# Side-chain preferences of a minibinder against a Poribacteria VOC domain-containing protein

The binder covers a mixed surface on a VOC domain-containing protein from a Poribacteria bacterium. On one side, a strand runs into a loop rich in arginine and acidic residues. Beside it lies a hydrophobic patch of strand and loop residues, bordered by a helical edge.

Target sequence: MEASLWNIGIKVEDLDAEISFFEELGGKLLSRGSRIREDGDHPHALLEFGGTRLFLTPKPVFQDALDHLLMPGLTHAVFEVDDLDEAYQRLTALGTEVLLAPVEISTDFGSRRISFYRSPNGLVFEVMQILESKV

The starting design, a helical minibinder of 85 residues: MKKVEDMTYEERQERLRKIIGNLGKLARERGNAMFFMIKDMFFEKVWKLDEEKFAETLKELVEKLEETSDLNEIAEWMLEKMREQ

Predicted complex (target, then binder):
Amino acid sequence: MEASLWNIGIKVEDLDAEISFFEELGGKLLSRGSRIREDGDHPHALLEFGGTRLFLTPKPVFQDALDHLLMPGLTHAVFEVDDLDEAYQRLTALGTEVLLAPVEISTDFGSRRISFYRSPNGLVFEVMQILESKV
Amino acid sequence: MKKVEDMTYEERQERLRKIIGNLGKLARERGNAMFFMIKDMFFEKVWKLDEEKFAETLKELVEKLEETSDLNEIAEWMLEKMREQ
């Protein structure tokens, strides 16, 4: 399975403050948006910094799938693959827990198919396939 | 209880929020990690529908919940509904 790191997820307390902090360090804000949830909008930002993308949000997508509250900090890696269905089959064959089976989403930075997993050893990670990029 | 077809759009929106929130609490109590993420994607997809399709989908959700309380069955149904949208 060939995969490349597309971004790092980061839980933040104050999204605006963190965006400003990384911009002062030379980071570039690529996109800003929100996800619609039953308890209100969950904001996020995508930044380019340090040779990769940082996805900042105060409310990580998989927070409720965990048995504990995530602290501010790094949450998960996001790996891009060419064929998400192949990756899904491979990951499930290895005993990987599926937190989110492949589903198509549209975001402010493009459309993609996404999926979330927990390894047999407890690592939460995302695997996704880009359909259209706007960044 | 008021039928979906007799609700205003705002009442339907509040009904969906309550249903999805209650299902999330149940999934947390049962430790059903996959359901958490599926209900989030389902909520977002349905929330973006026009009023007619919103009402249709909400009615189908209510009917599904009358048929089963199995979160895995509900999740499978939600995934199918998202593919149809």
């Amino acid at each position: 399975m060939e995969a490349s790191l597309w971004n790092i997820g980061i839980k933040v307390e104050d999204l605006d403050a963190e965006i400003s902090f990384f911009e002062e360090l030379g980071g570039k804000l690529l996109s800003r948006g929100s996800r619609i949830r039953e308890d209100g909008d969950h904001p996020h930002a995508l930044l380019e910094f340090g040779g990769t993308r940082l996805f900042l949000t105060p409310k990580p997508v998989f927070q409720d799938a965990l048995d504990h509250l995530l602290m501010p900090g790094l949450t998960h890696a996001v790996f891009e693959v060419d064929d998400l269905d192949e990756a899904y089959q491979r990951l499930t064959a290895l005993g990987t827990e599926v937190l989110l089976a492949p589903v198509e989403i549209s975001t402010d930075f493009g459309s993609r198919r996404i999926s979330f997993y927990r390894s047999p050893n407890g690592l939460v990670f995302e695997v996704m396939q880009i359909l259209e990029s706007k960044v | 209880m008021k039928k979906v077809e007799d609700m205003t759009y705002e009442e339907r929106q509040e009904r969906l929020r309550k249903i999805i929130g209650n299902l999330g609490k149940l999934a947390r109590e049962r430790g059903n990690a996959m359901f958490f993420m599926i209900k989030d994607m389902f909520f977002e997809k349905v929330w973006k529908l026009d009023e007619e399709k919103f009402a249709e989908t909400l009615k189908e959700l209510v009917e599904k919940l009358e048929e089963t309380s199995d979160l895995n069955e509900i999740a499978e149904w939600m995934l199918e509904k998202m593919r149809e949208q």

Its helix 2 supplies most of the interface, with support from helix 1. All structures and binding outcomes described here come from a structure prediction model, and none has been measured in an assay. Each round mutates the parent sequence, the best design up to that point, and is judged against it.

## The charged loop and its adjoining strand

The first round makes D40→Q in helix 2, and the result is a large predicted loss. Binder D40 rests against target R37 and forms a salt bridge with it, despite the like charge of target E38 nearby. The model cannot place the glutamine variant reliably, so its contacts are unknown, but the attraction to arginine plausibly outweighs that repulsion.

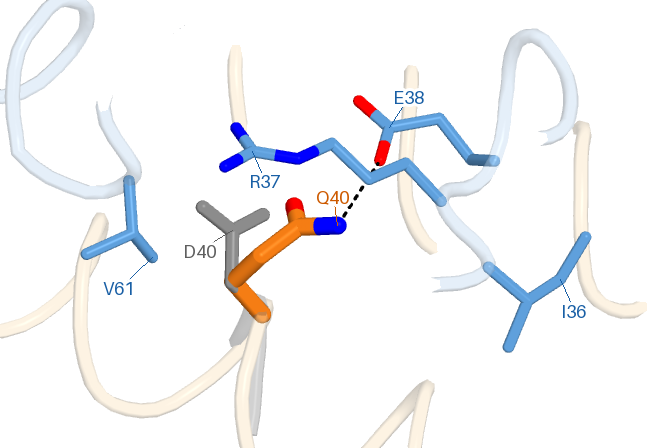
Binder D40→Q beside target I36, R37, E38 and V61, with the old side chain in gray, the new one in orange and target residues in blue. Throughout, dashed lines are the polar contacts of just the one model drawn; the description keeps to bonds found in a majority of the models.

K39→S, one position earlier, is predicted to diminish binding greatly. Binder K39 pairs with target E38, whereas the serine variant has no dependable bound structure. Serine is short and uncharged, which suggests that the loop needs a partner for its acidic residue as well as for its basic one.

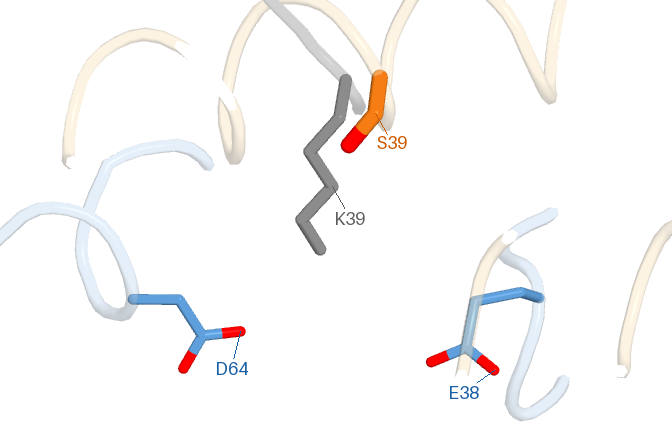
Binder K39→S with target E38 and D64.

With F43→Y and E44→P together in helix 2, the design is expected to be a weaker binder. Tyrosine keeps the phenylalanine's packing against target I36, R37 and E38. Proline only grazes target I36, giving up the glutamate's hydrogen bond to that residue's backbone and its salt bridges to target R35 and R37. Proline also tends to disrupt helices, making it the likelier cause, although the mutations are not separated.

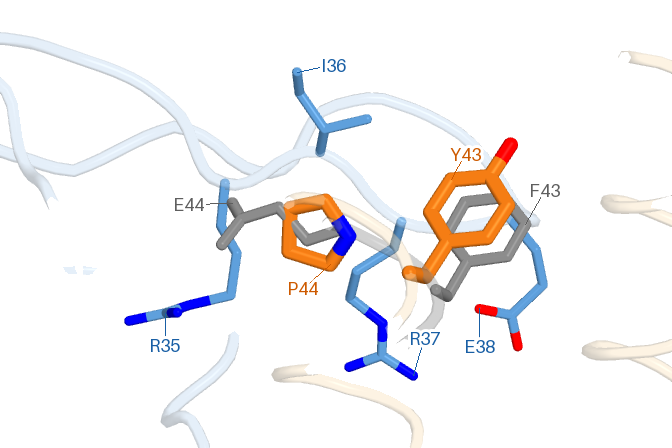
Binder F43→Y and E44→P with target R35, I36, R37 and E38.

W47→M, farther along helix 2, brings a predicted gain and enters the parent sequence. Both side chains lie against target I36, and binder R17 adds a hydrogen bond to the backbone of target R37. A slimmer hydrophobic residue may let the binder settle more closely against the loop.

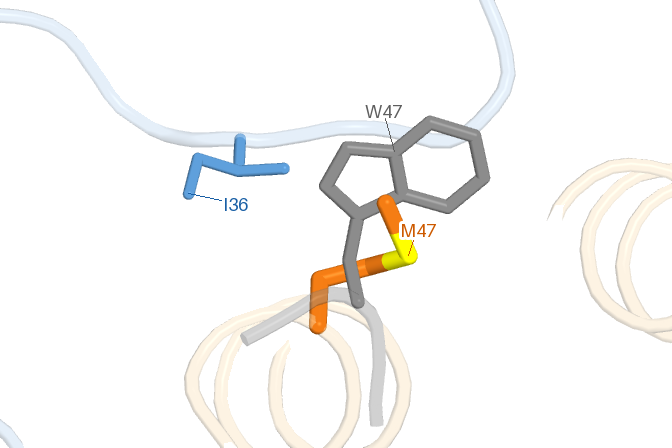
Binder W47→M with target I36.

In helix 1, I20→A leaves the design far less likely to bind, by the model. Alanine contacts target E38 just as isoleucine does, so the contacts do not explain the result. The larger side chain may help to hold the binder's helices together.

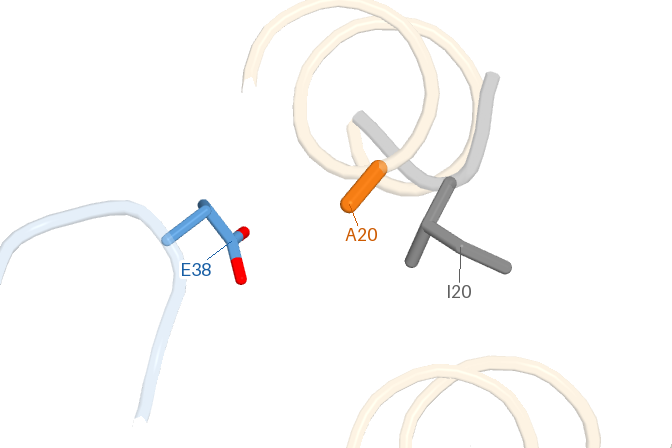
Binder I20→A with target E38.

## The hydrophobic patch

M34→W, near the start of helix 2, gives a large predicted loss. Methionine in the parent sequence only brushes target V98 and L99. Tryptophan presses against target F62, L99 and V124, while binder M37 loses its contact with target L99. The bulky ring seems to gain its packing at the expense of a neighbour.

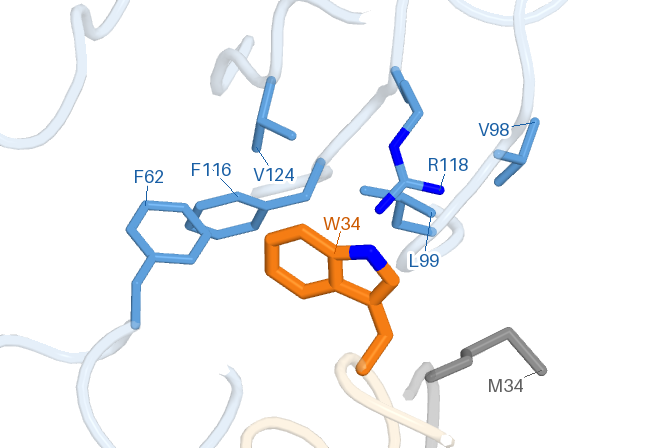
Binder M34→W among target F62, V98, L99, F116, R118 and V124.

Combining I20→A with M34→N is expected to make a much weaker binder. The original side chains meet target E38 and, lightly, V98 and L99, but the variant's placement is too uncertain to interpret. Since I20→A is very costly alone, the round says little about asparagine.

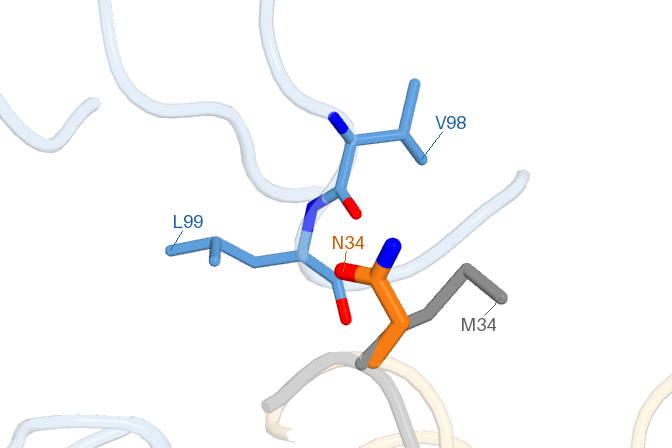
Binder M34→N near target V98 and L99, with the variant laid onto the earlier design's pose.

M41→V, in the middle of helix 2, is predicted to boost binding and is carried forward. Methionine reaches target L100, V103 and I114, whereas valine meets only V103. Binder E44 also loses its salt bridge to target R37. The contacts alone do not account for the gain, though a compact side chain may seat the helix more comfortably and has less flexibility to lose on binding.

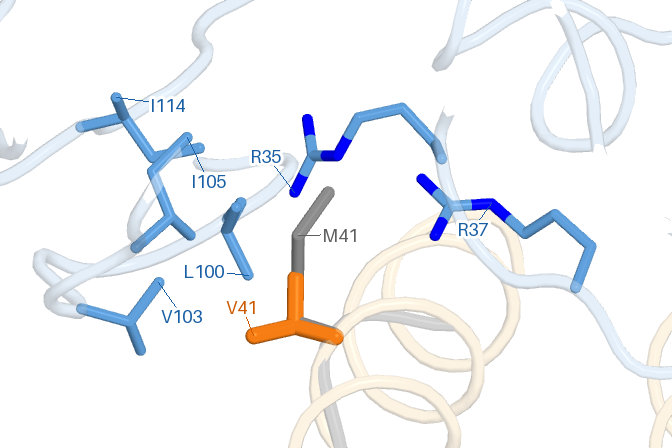
Binder M41→V with target R35, R37, L100, V103, I105 and I114.

The next round pairs M37→F with D40→Y, for a large predicted loss. Binder M37 sits centrally, against target V61, F62, A65, L99, L100 and F116, and phenylalanine retains all but A65. Tyrosine lies against target R37 and V61 and hydrogen-bonds to target D64, but cannot replace the salt bridge to R37. As with D40→Q, the missing charge is a plausible cause, although the added bulk at either position could contribute.

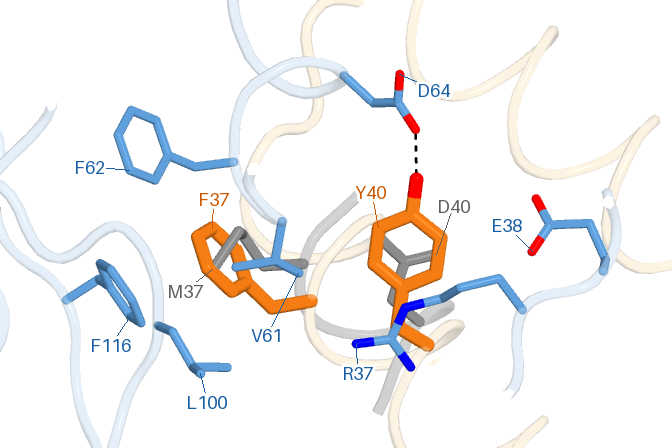
Binder M37→F and D40→Y with target R37, E38, V61, F62, D64, L100 and F116.

M37→V with M47→V is predicted to diminish binding sharply. Binder V37 keeps target V61, L100 and F116 but no longer reaches F62, A65 or L99. Binder V47 still meets target I36, while binder R17 loses its hydrogen bonds to the loop backbone. Poorer coverage of the patch may be responsible, but neither mutation is tested alone.

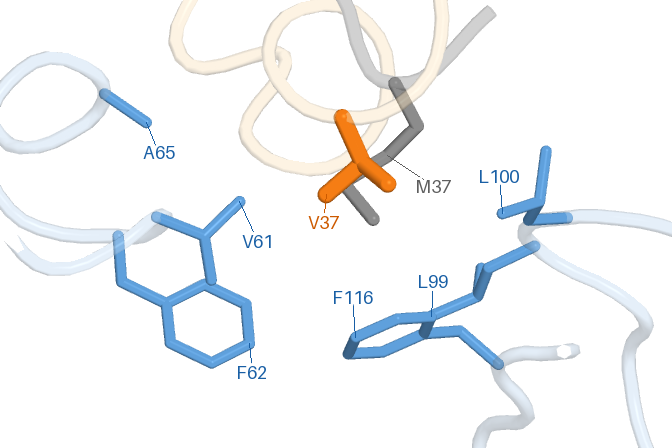
Binder M37→V among target V61, F62, A65, L99, L100 and F116.

## The flanking helix and strands

A33→P leaves predicted binding essentially unchanged, and the parent sequence stays as it is. Either residue rests on target A65. Proline is probably tolerated here because the first turn of a helix does not need the backbone amide hydrogen that proline lacks.

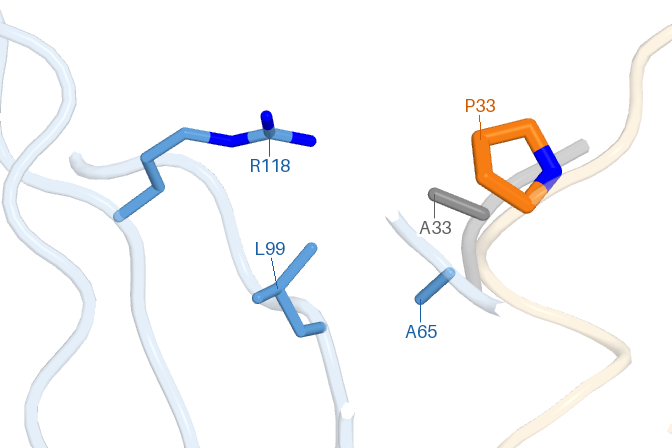
Binder A33→P with target A65, L99 and R118.

M47→I makes no appreciable difference in the model and is not adopted. Isoleucine has only a glancing contact with target I36. Binder E44 stops packing against that residue, and binder K48 loses its hydrogen bond to the backbone of target S106. This end of helix 2 apparently allows some latitude among medium-sized hydrophobic side chains.

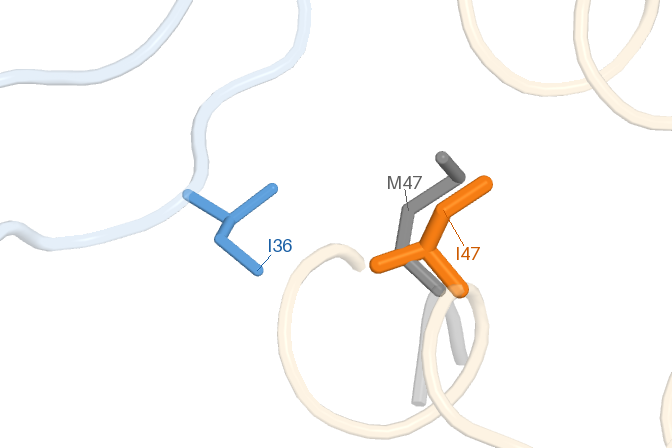
Binder M47→I with target I36.

After F43→H, the design is less likely to bind, by the model. Histidine stays against target R37 and E38 but loses target I36, as does binder K48. Binder R17 also gives up its hydrogen bond to the backbone of target R37. A smaller, more polar ring seems less able to span the hydrophobic strand residue and the loop.

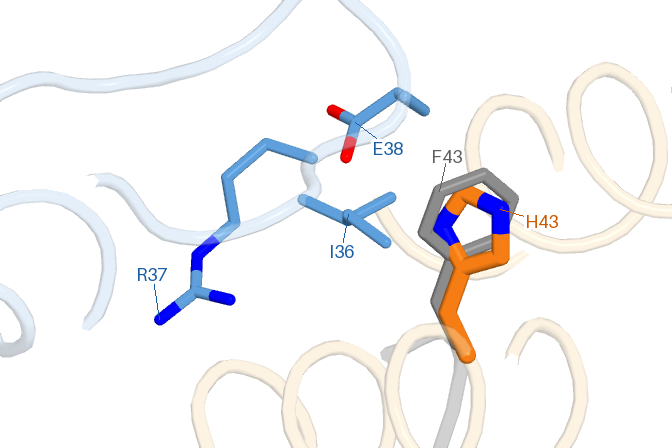
Binder F43→H with target I36, R37 and E38.

F43→L, joined by M82→R in helix 4, produces a large predicted loss. Leucine retains the phenylalanine's partners, and arginine exchanges a faint contact with target V103 for packing and a backbone hydrogen bond at target E104. However, binder R17, E44 and K45 lose hydrogen bonds to the backbones of target E38, I36 and E104, respectively. The interface may have shifted, and either mutation could be the cause.

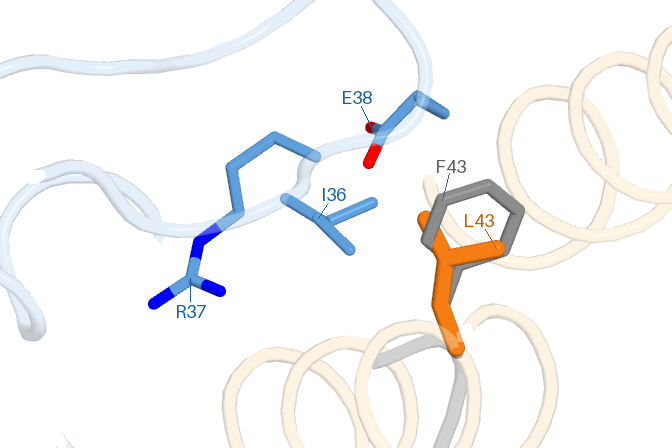
Binder F43→L with target I36, R37 and E38.

With R28→K in helix 1, the design is expected to bind about as well as the parent sequence, which is retained. The arginine's salt bridge to target D64 gives way to a hydrogen bond from lysine to the backbone of target L66. This particular charge pair therefore appears replaceable.

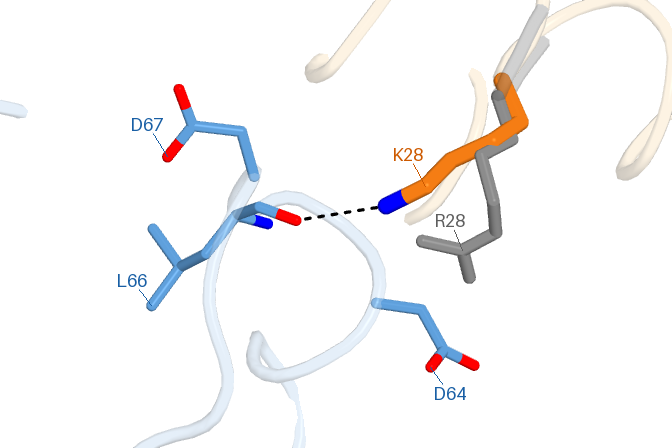
Binder R28→K with target D64, L66 and D67.

F36→M in helix 2 is expected to make a stronger binder, and the variant becomes the parent sequence. Both side chains lie against target D64 and A65, so the contacts offer no clear reason. A non-aromatic chain may fit this helical edge better than a broad, flat ring.

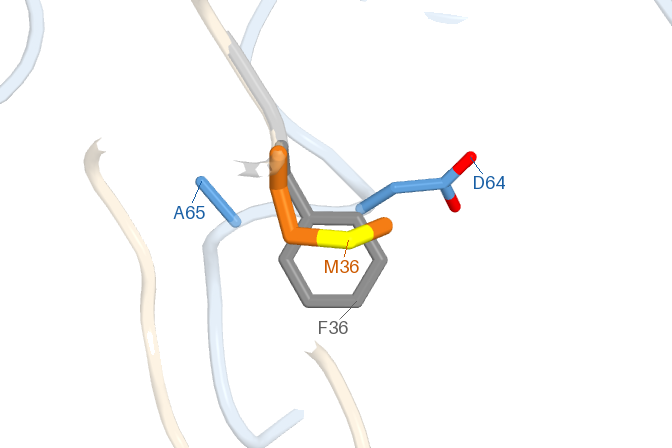
Binder F36→M with target D64 and A65.

Together, R28→K and E44→V make binding far less likely, by the model. Lysine keeps the hydrogen bond that arginine now makes to the backbone of target D64 and adds one at target L66. Valine merely skims target I36, losing the glutamate's backbone hydrogen bond there and its salt bridge to target R35. Because R28→K alone is neutral in the preceding parent sequence, E44→V is the probable cause.

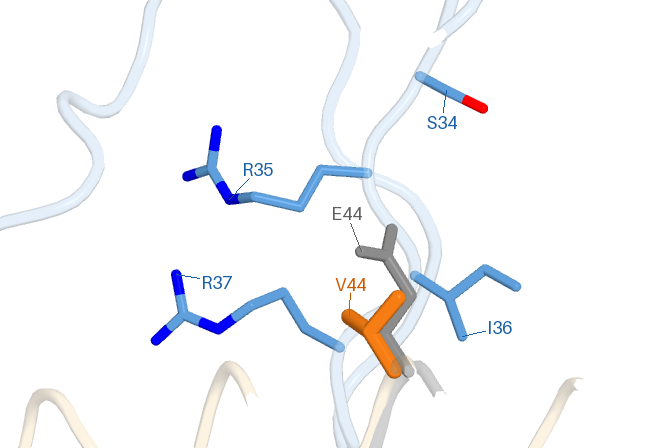
Binder E44→V with target S34, R35, I36 and R37.

M36→I and I38→T, both in helix 2, give a predicted gain and are kept. Binder I36 takes over the methionine's contacts with target D64 and A65, and binder T38, like the isoleucine it replaces, scarcely reaches target L100. Elsewhere, binder V41, L79 and M82 gain packing against target L100, A101 and V103, respectively, while binder M37 loses target V61. The pair may bring helix 4 closer to the target, but neither mutation can be credited separately.

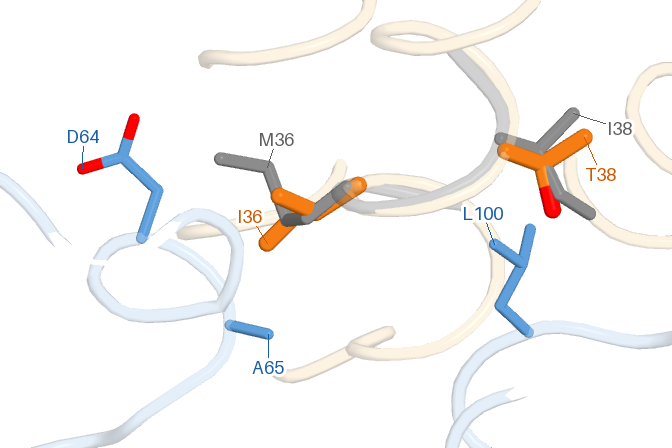
Binder M36→I and I38→T with target D64, A65 and L100.

## The interface as a whole

The best design overall has the sequence: MKKVEDMTYEERQERLRKIIGNLGKLARERGNAMFIMTKDVFFEKVMKLDEEKFAETLKELVEKLEETSDLNEIAEWMLEKMREQ

It differs from the start by F36→I, I38→T, M41→V and W47→M. It is expected to be a much stronger binder than the starting design, and its interface is modelled with confidence.

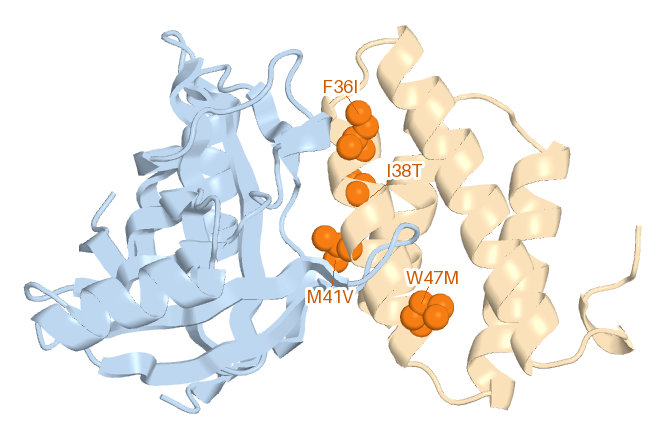
The final complex, with the target in pale blue, the binder in pale orange and the side chains that differ from the start as orange spheres.

Along the charged loop and its strand, the predictions favor complementary charges: binder K39 for target E38, binder D40 for target R37, and binder E44 for target R35 and the backbone of target I36. Every variant that removes one of these charges fares worse. Phenylalanine is preferred at binder position 43, where it spans strand and loop, and isoleucine is preferred to alanine at position 20.

Over the hydrophobic patch, the predictions favor a long, flexible methionine at binder position 37, although its replacements appear only in paired mutations. Around it and on the flanks, moderate size is preferred: valine at binder position 41, methionine or isoleucine at 47, and methionine at 36, or better still isoleucine there together with threonine at 38. Binder positions 28 and 33 tolerate lysine and proline, respectively.

By the model, the changes to avoid are neutralizing the loop-facing charges, shrinking binder I20, replacing binder F43 with a smaller polar ring, and placing tryptophan at binder position 34, even though it adds packing of its own.